# Designing a nanobody against a Pleionea Hpt domain

The target is an Hpt domain-containing protein from Pleionea; the sequence shown may be just one domain of it. The site is a mostly helical surface where nonpolar side chains lie among acidic and polar ones.

Target sequence: MKEKILELKELLGDDFGILVEAYDVDNRKVLIDVEKHLSNQDAQQVANSIHSIKGASANLGAVELTQLCQAMEQSARGGDLSGAEEQLVTIKQLFEEAVTILKSV

Starting nanobody: QVQLVESGGGLVQPGGSLRLSCAASGSFLDFLIVGWYRQAPGEQRESVASMNGEGSTRYADSVKGRFTISRDNAKNTVALQMNSLKPEDTAVYYCHALIRDSYGSLLYWGQGTQVTVSS

This is the structural model for those sequences.
Amino acid sequence: MKEKILELKELLGDDFGILVEAYDVDNRKVLIDVEKHLSNQDAQQVANSIHSIKGASANLGAVELTQLCQAMEQSARGGDLSGAEEQLVTIKQLFEEAVTILKSV
Amino acid sequence: QVQLVESGGGLVQPGGSLRLSCAASGSFLDFLIVGWYRQAPGEQRESVASMNGEGSTRYADSVKGRFTISRDNAKNTVALQMNSLKPEDTAVYYCHALIRDSYGSLLYWGQGTQVTVSS
């Protein structure tokens, strides 16, 4: 993860702060939306929302976060939200770790 | 989903010009960054030019005054006009974009296009 983030910082130069802000602010809002869709039992919107976090986290090399998002997305696409609340707790923790690393570089 | 496809690369003599184009599939809701980087064999990547969503541009010192980044929102394309090309501009050129949609923000990049400047 940190090695990939450093590569992105080199690539983006002075624009790197735009990536940091977008990941932190936009994807935090998406996690709030995932929680809302989960409480409404809207499996399709859960899948659509977590898909975005999966992609954004893969960009950073956040492998564990990406894998957990993939698992939640796959279950939700099949209409299965069992275990999603527990997965979301872990996803939020891994997201905060990714944000911390992103801001530390 | 968005895919970025570069075109316009090729072989050109020193002092010549090329225009690279980067086409985005689908419609942008909002782009936050769009730009170009390049990599020559055995070299690290170098950011060449970028534009933010407000239209502010930035250029590497090595290309300033010679390269111009521009955007055509109607066609979802970004161009890099490269003038006064030098052998040291030889590299694979990649476009990249940070795009916000209704579900969040993602970074995309293309597969690259070869630019060769040789006598």
């Amino acid at each position: 993860m940190k090695e990939k983030i450093l590569e992105l910082k080199e690539l983006l130069g002075d624009d790197f702060g735009i990536l940091v802000e977008a990941y932190d602010v936009d994807n935090r809002k998406v996690l709030i939306d995932v929680e809302k869709h989960l409480s409404n039992q809207d499996a399709q919107q859960v899948a659509n929302s977590i898909h975005s976090i999966k992609g954004a986290s893969a960009n950073l090399g956040a492998v564990e976060l990406t894998q957990l998002c993939q698992a939640m997305e796959q279950s939700a696409r099949g209409g299965d939200l069992s275990g999603a609340e527990e997965q979301l707790v872990t996803i939020k923790q891994l997201f905060e770790e990714a944000v911390t690393i992103l801001k530390s570089v | 989903q968005v895919q970025l496809v570069e075109s316009g690369g090729g072989l050109v003599q020193p002092g010549g010009s090329l225009r690279l184009s980067c086409a985005a599939s689908g419609s942008f809701l909002d782009f936050l960054i769009v730009g170009w980087y390049r990599q020559a064999p055995g070299e690290q990547r170098e950011s060449v030019a970028s534009m933010n969503g407000e239209g502010s541009t930035r250029y590497a010192d090595s290309v300033k005054g010679r390269f111009t980044i521009s955007r055509d929102n109607a066609k979802n394309t970004v161009a890099l006009q490269m003038n006064s090309l030098k052998p040291e501009d030889t590299a694979v050129y990649y476009c990249h974009a940070l795009i916000r949609d209704s579900y969040g923000s993602l970074l995309y990049w293309g597969q690259g296009t070869q630019v060769t400047v040789s006598s």

All structures and binding effects here are model predictions, not experimental findings. Numbering is sequential along each chain, rather than by an antibody scheme. Substitutions are always in the nanobody, and the residues they touch are the target's. The parent is the best design so far.

## The CDR loops and the nonpolar patch

Problem: What do L32G, N52S, L98V and L106I do together? Leu32 in CDR1 rests on Ile18, which Asn52 in CDR2 grazes. In CDR3, Leu98 contacts Ile18 and Leu19, and Leu106 covers Gly55 and Ala56.

Solution: The design ranks far lower, and the model cannot place it reliably. Shrinking three side chains around Ile18 may leave that patch poorly covered.

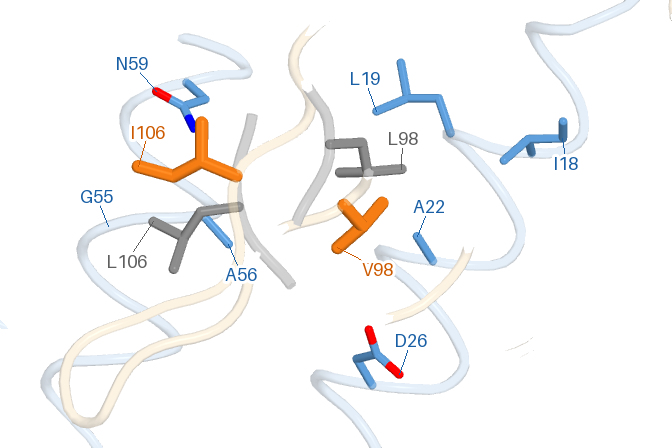
L106I and L98V with target Ile18, Leu19, Gly55 and Ala56; old side chains are gray, new ones orange and target residues blue. Each close-up shows one of several predicted models, with close polar atoms joined by dashes; the text counts only contacts that most of the models share.

Problem: How do N52W and L107F fare? Asn52 skims Ile18, and the backbone of CDR3's Leu107 hydrogen-bonds to Asn59.

Solution: This is a much poorer predicted binder, with no dependable pose. Either new ring might crowd the interface.

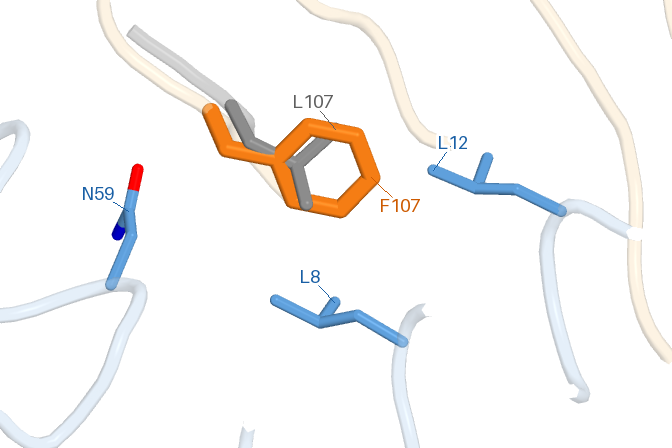
L107F with target Leu8, Leu12 and Asn59.

Problem: What follows from L98Y, Y103V and L107E in CDR3? Leu98 meets Ile18 and Leu19, Tyr103 touches Asn48 and bonds through its backbone to Ser52, and Leu107's backbone bonds to Asn59.

Solution: The modelled interface deteriorates sharply, and its geometry becomes uncertain. A bulky ring or a negative charge may fit badly near the target's leucines.

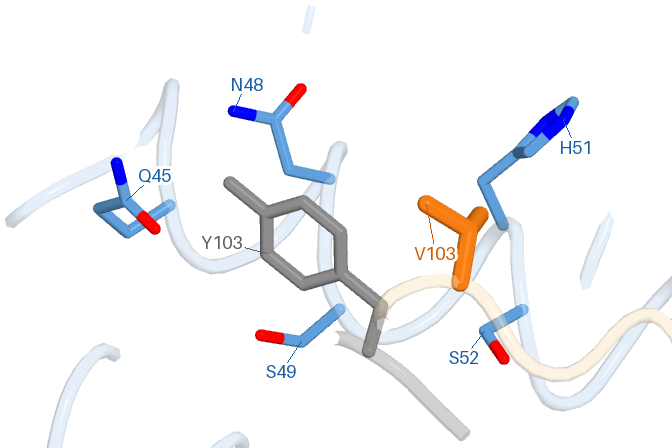
Y103V, overlaid on the parent's pose, with target Asn48 and Ser52.

Problem: And Y103D with L107T? Tyr103 lies against Asn48, and the two old residues make backbone bonds to Ser52 and Asn59, respectively.

Solution: The design is far less likely to bind, by the model, which finds no convincing placement. Backbone bonds could survive substitution, so lost side-chain bulk or a shifted loop may be responsible.

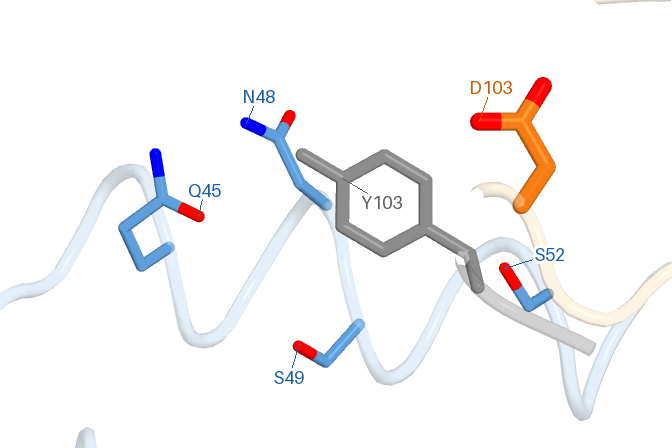
Y103D with target Asn48 and Ser52.

Problem: What happens with I33Y and L98V? Ile33 in CDR1 touches Leu12, Asp15 and Ile18, while Leu98 sits against Ile18 and Leu19.

Solution: The design falls far below the parent and has no trustworthy pose. Enlarging one partner of Ile18 while shortening another may spoil their fit.

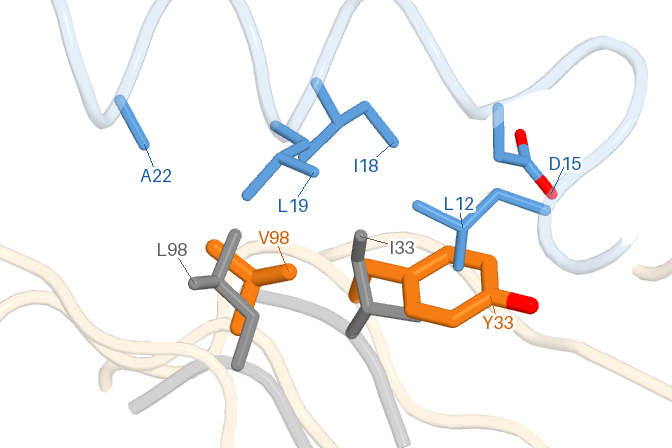
I33Y and L98V with target Leu12, Asp15, Ile18 and Leu19.

## The acidic residues and the CDR3 contacts

Problem: What comes of R58Y, L98S, Y103T and S105N? Arg58 in CDR2 salt-bridges Asp15, touches Asp14 and bonds to Leu12's backbone. Leu98 covers Ile18 and Leu19, Tyr103 meets Asn48 and Ser52, and Ser105 hydrogen-bonds to Asp26.

Solution: The result is a far poorer predicted binder whose placement is unclear. Losing both a charge pair and nonpolar cover is a plausible cause.

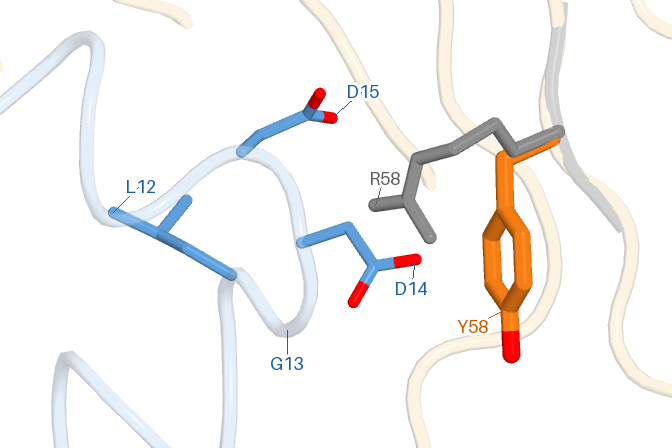
R58Y, overlaid on the parent's pose, with target Leu12, Asp14 and Asp15.

Problem: How does the model judge L32I, N52S, R100I and L106K? Leu32 and, faintly, Asn52 touch Ile18; Arg100 salt-bridges Asp26; Leu106 lies over Gly55 and Ala56.

Solution: The design ranks much lower, without a settled pose. Isoleucine cannot pair with Asp26, though the other substitutions may contribute.

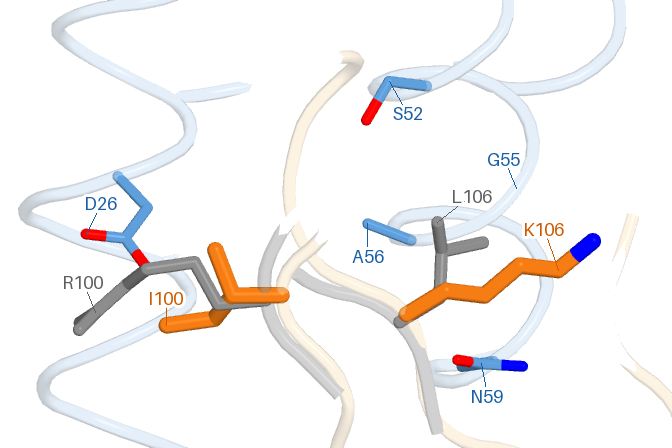
L106K and R100I, overlaid on the parent's pose, with target Asp26, Gly55 and Ala56.

Problem: What about I33L with L106K? Ile33 contacts Leu12, Asp15 and Ile18, and Leu106 contacts Gly55 and Ala56.

Solution: This is a better predicted binder and becomes the parent. Leu33 keeps Asp15 and Ile18, and Lys106 keeps Gly55. Leu32 loosens from Ile18, but framework Trp109 reaches Leu8 and Leu11, and Ser105 bonds to Ala22's backbone. A small resettling may explain the gain, which neither substitution can claim alone.

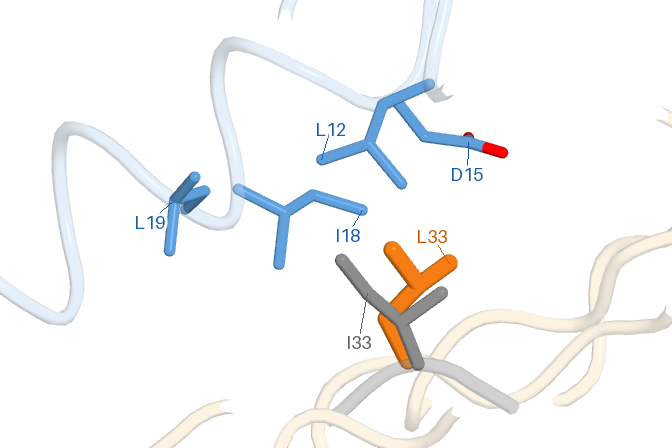
I33L with target Leu12, Asp15 and Ile18.

Problem: What do S102E, Y103H, S105T and L107H do to CDR3? Ser102 has no lasting partner, Tyr103 meets Asn48 and Ser52, Ser105 bonds to Ala22 and Asp26, and Leu107's backbone bonds to Asn59.

Solution: The modelled interface improves, and all four are carried forward. Glu102 brushes His51 and Ser52, His103 hydrogen-bonds to His51, and Thr105 retains the Asp26 bond. His107 keeps the Asn59 bond and takes over Leu8 from Trp109. The nanobody's Tyr37 and His96 gain Leu12, and Lys106 gains Asn59. Burying more of Leu12 may help.

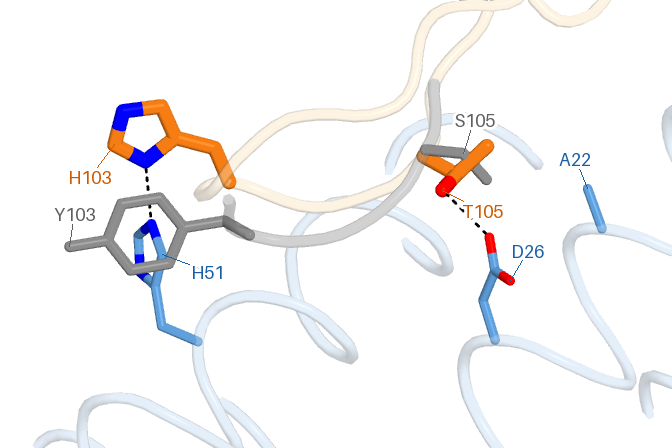
Y103H and S105T, with the old nanobody overlaid on the new pose, beside target Ala22, Asp26 and His51.

Problem: Where do N52M and H107M lead? Asn52 only grazes Ile18, while His107 touches Leu8 and bonds through its backbone to Asn59.

Solution: The design is much less likely to bind, by the model, and cannot be positioned with confidence. Flexible methionine may be a poor stand-in for either polar side chain.

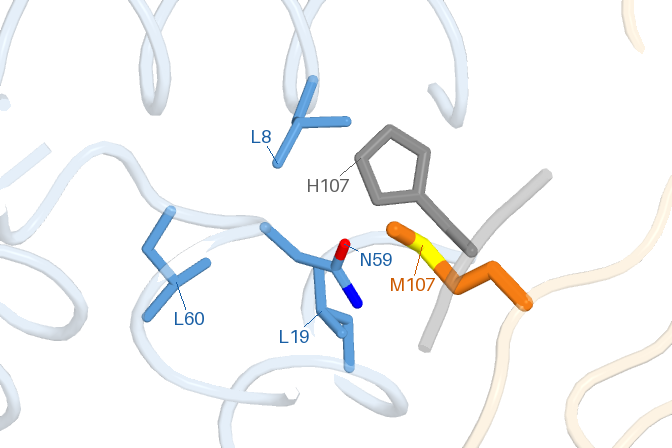
H107M with target Leu8 and Asn59.

Problem: What is the effect of R100G and K106T? Arg100 pairs with Asp26, and Lys106 lies along Gly55 and Asn59.

Solution: The design ranks far lower, with no reliable pose. Glycine gives up the salt bridge and may loosen CDR3, while threonine lacks lysine's reach.

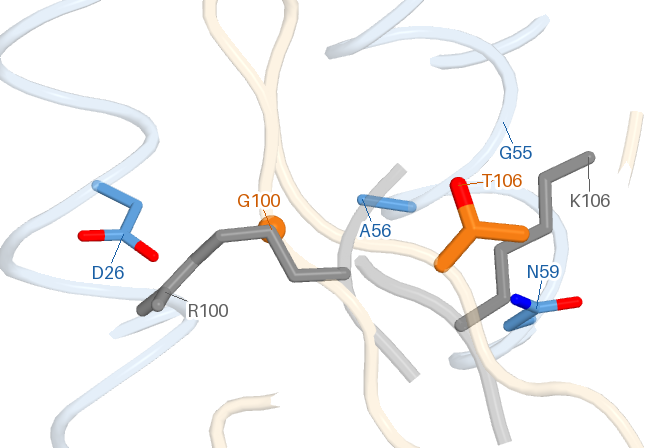
K106T and R100G with target Asp26, Gly55 and Asn59.

Problem: How do S50V and G104A compare with the parent? Ser50 in CDR2 hydrogen-bonds to Asp15, and Gly104 in CDR3 just reaches Ser52.

Solution: The modelled interface deteriorates badly, leaving the pose in doubt. Valine has no hydroxyl for Asp15, and alanine may hinder a turn that glycine allows.

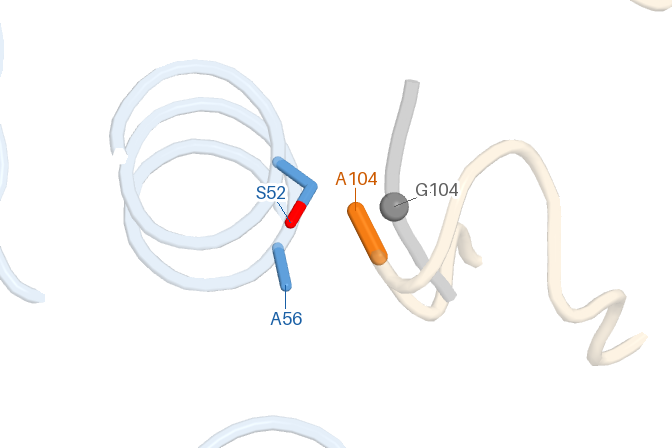
G104A, overlaid on the parent's pose, with target Ser52 and Ala56.

Problem: What results from S50G, R100K and E102K? Ser50 bonds to Asp15, Arg100 pairs with Asp26, and Glu102 lightly touches His51 and Ser52.

Solution: This is a much poorer predicted binder. Lys100 preserves the salt bridge, but Gly50 and Lys102 find no stable partners. Despite some new CDR3 contacts, Arg58 loses a salt bridge to Asp14, Tyr37 leaves Leu12, and His103 trades His51 for Ser52. Weaker anchoring around Asp14 and Asp15 may contribute.

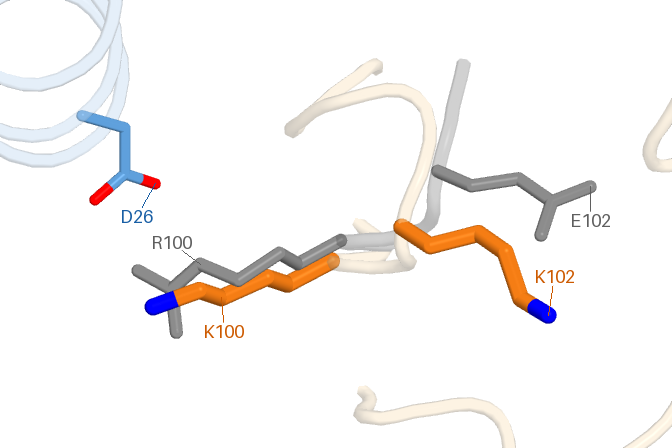
R100K and E102K with target Asp26.

## Around Ala22 and the Gly55 helix

Problem: What changes with L32A and K106Q? Leu32 now only skims Ile18 and Ala22, while Lys106 rests on Gly55 and Asn59.

Solution: The design drops far in the ranking. Ala32 just reaches Ile18, and Gln106 makes only glancing contact with Ser52, Gly55, Ala56 and Asn59. Looser packing is a likely reason.

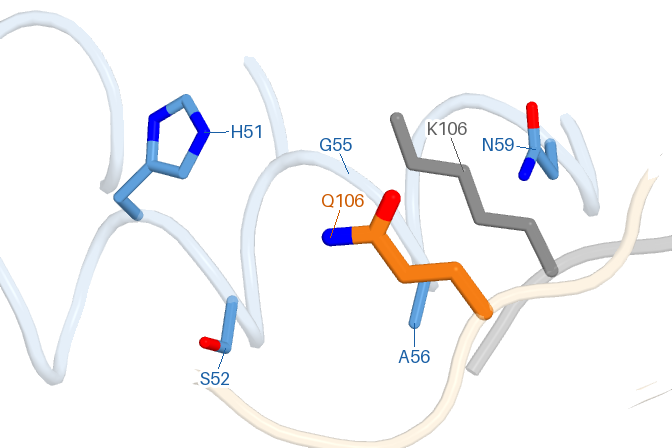
K106Q with target Ser52, Gly55, Ala56 and Asn59.

Problem: How do F28D, L32I and D101S fare? Phe28 in CDR1 and Asp101 in CDR3 have no consistent partners, and Leu32 skims Ile18 and Ala22.

Solution: The design is more likely to bind, by the model, and is the new parent. Ile32 settles against Ala22, and His107 gains Leu19. Closer nonpolar packing may help, but Asp28 and Ser101 stay out of steady contact, so any role of theirs is unexplained.

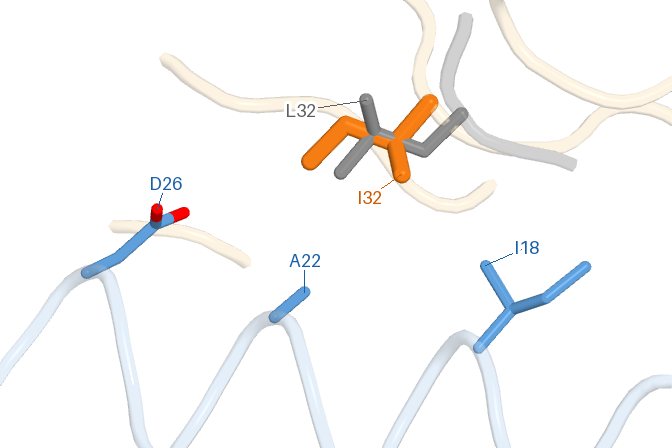
L32I with target Ile18, Ala22 and Asp26.

Problem: What do L33M, T105S, K106Q and H107L bring? Leu33 touches Asp15 and Ile18, Thr105 bonds to Asp26, Lys106 meets Gly55 and Asn59, and His107 contacts Leu8, Leu19 and Asn59.

Solution: The design ranks much lower. Met33 adds Leu12, Ser105 adds bonds to Ala22 and Asn27, and Gln106 bonds to Gly55's backbone. However, Leu107 keeps only Asn59, Tyr37 and His96 leave Leu12, and His103 loses His51. These losses apparently outweigh the new bonds.

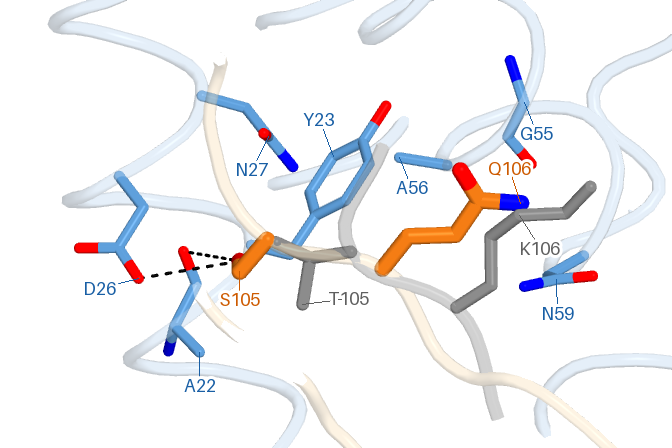
T105S and K106Q with target Ala22, Asp26, Asn27 and Gly55.

Problem: What happens with H103R and G104R? His103 hydrogen-bonds to His51, and Gly104 grazes Ser52 and Ala56.

Solution: The modelled interface deteriorates greatly. Arg103 salt-bridges the target's Asp33, and Arg104 bonds to His51 and touches Ser52, but His107 loses Leu19. The long side chains may strain the loop, though the contacts hardly explain so large a drop.

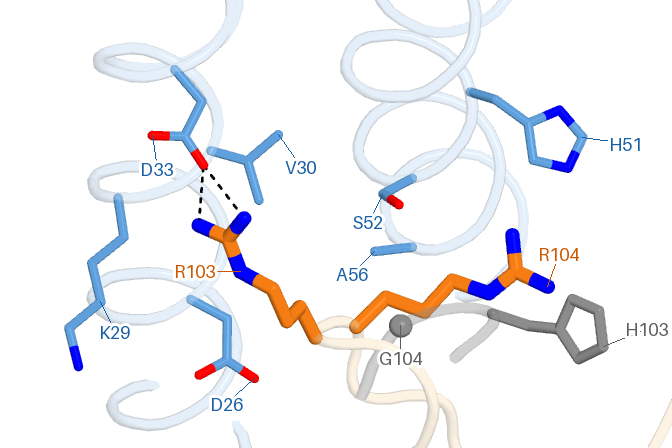
H103R and G104R, with the old nanobody overlaid on the new pose, beside target Asp33, His51 and Ser52.

Problem: What follows from L33Y, H96W and K106Y? Leu33 meets Asp15 and Ile18, His96 in CDR3 touches Leu12, and Lys106 lies on Gly55 and Asn59.

Solution: This is a far poorer predicted binder. Tyr33 adds Leu12 and a bond to Asp15, Trp96 adds Leu8, and Tyr106 covers Gly55 and Ala56. The rings may displace their neighbors, since Ser50 loses Asp15, Tyr37 loses Leu12 and Arg58 no longer lies against Asp14.

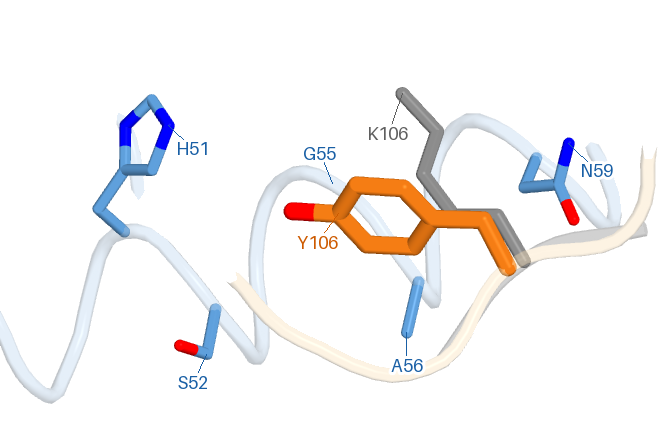
K106Y with target Gly55, Ala56 and Asn59.

Problem: And E102R, T105S, K106L and H107L? Glu102 brushes His51 and Ser52, Thr105 bonds to Asp26, Lys106 meets Gly55 and Asn59, and His107 contacts Leu8, Leu19 and Asn59.

Solution: The design is far less likely to bind, by the model. Arg102 has no regular partner, Ser105 adds Ala22 and Asn27, Leu106 covers Gly55 and Ala56, and Leu107 keeps only Asn59. Tyr37 and His96 again leave Leu12, and His103 loses His51. This repeats the other design containing T105S and H107L, suggesting a shared shift in the fit.

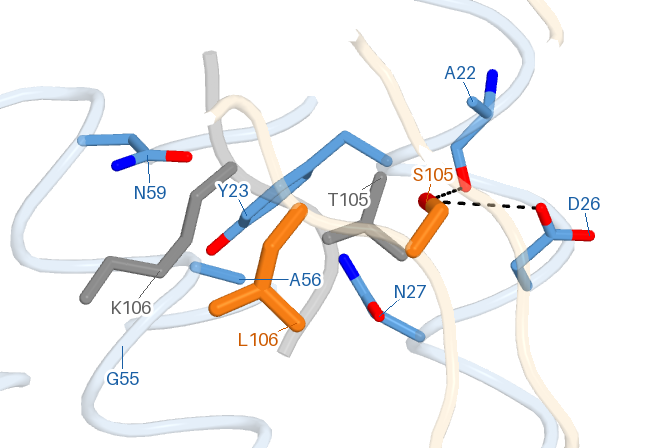
T105S and K106L with target Ala22, Asp26, Asn27, Gly55 and Ala56.

## The whole interface

The best design carries F28D, L32I, I33L, D101S, S102E, Y103H, S105T, L106K and L107H. It ranks far higher than the start, with a confidently predicted interface.

Final nanobody: QVQLVESGGGLVQPGGSLRLSCAASGSDLDFILVGWYRQAPGEQRESVASMNGEGSTRYADSVKGRFTISRDNAKNTVALQMNSLKPEDTAVYYCHALIRSEHGTKHYWGQGTQVTVSS

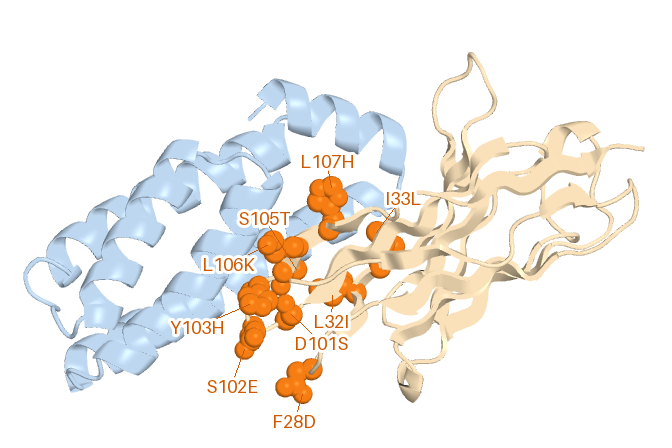
The final complex, with the target pale blue, the nanobody pale orange and side chains that differ from the start as orange spheres.

The predictions favor close nonpolar cover of the target's helices. The nanobody's aliphatic Ile32, Leu33 and Leu98 collectively cover Ala22, Ile18 and Leu19. Its Tyr37 and His96 meet Leu12, while Tyr37, Arg45 and Trp109 meet Leu11.

The target's acids each appear to want a positive charge or a hydroxyl: Arg58 serves Asp14 and Asp15, Ser50 serves Asp15, and Arg100 and Thr105 serve Asp26. Elsewhere in CDR3, the model favors His103 bonding to His51, a long Lys106 along Gly55 and Asn59, and His107 against Leu8 and Leu19 with its backbone bonded to Asn59.

The predictions argue against removing the acids' partners, putting large aromatics at nanobody positions 33, 96 and 106, or replacing Asn52, Leu98 or Gly104. Because every substitution comes in a group, these are tendencies rather than isolated effects. Extra hydrogen bonds do not earn a higher rank here when established packing is lost.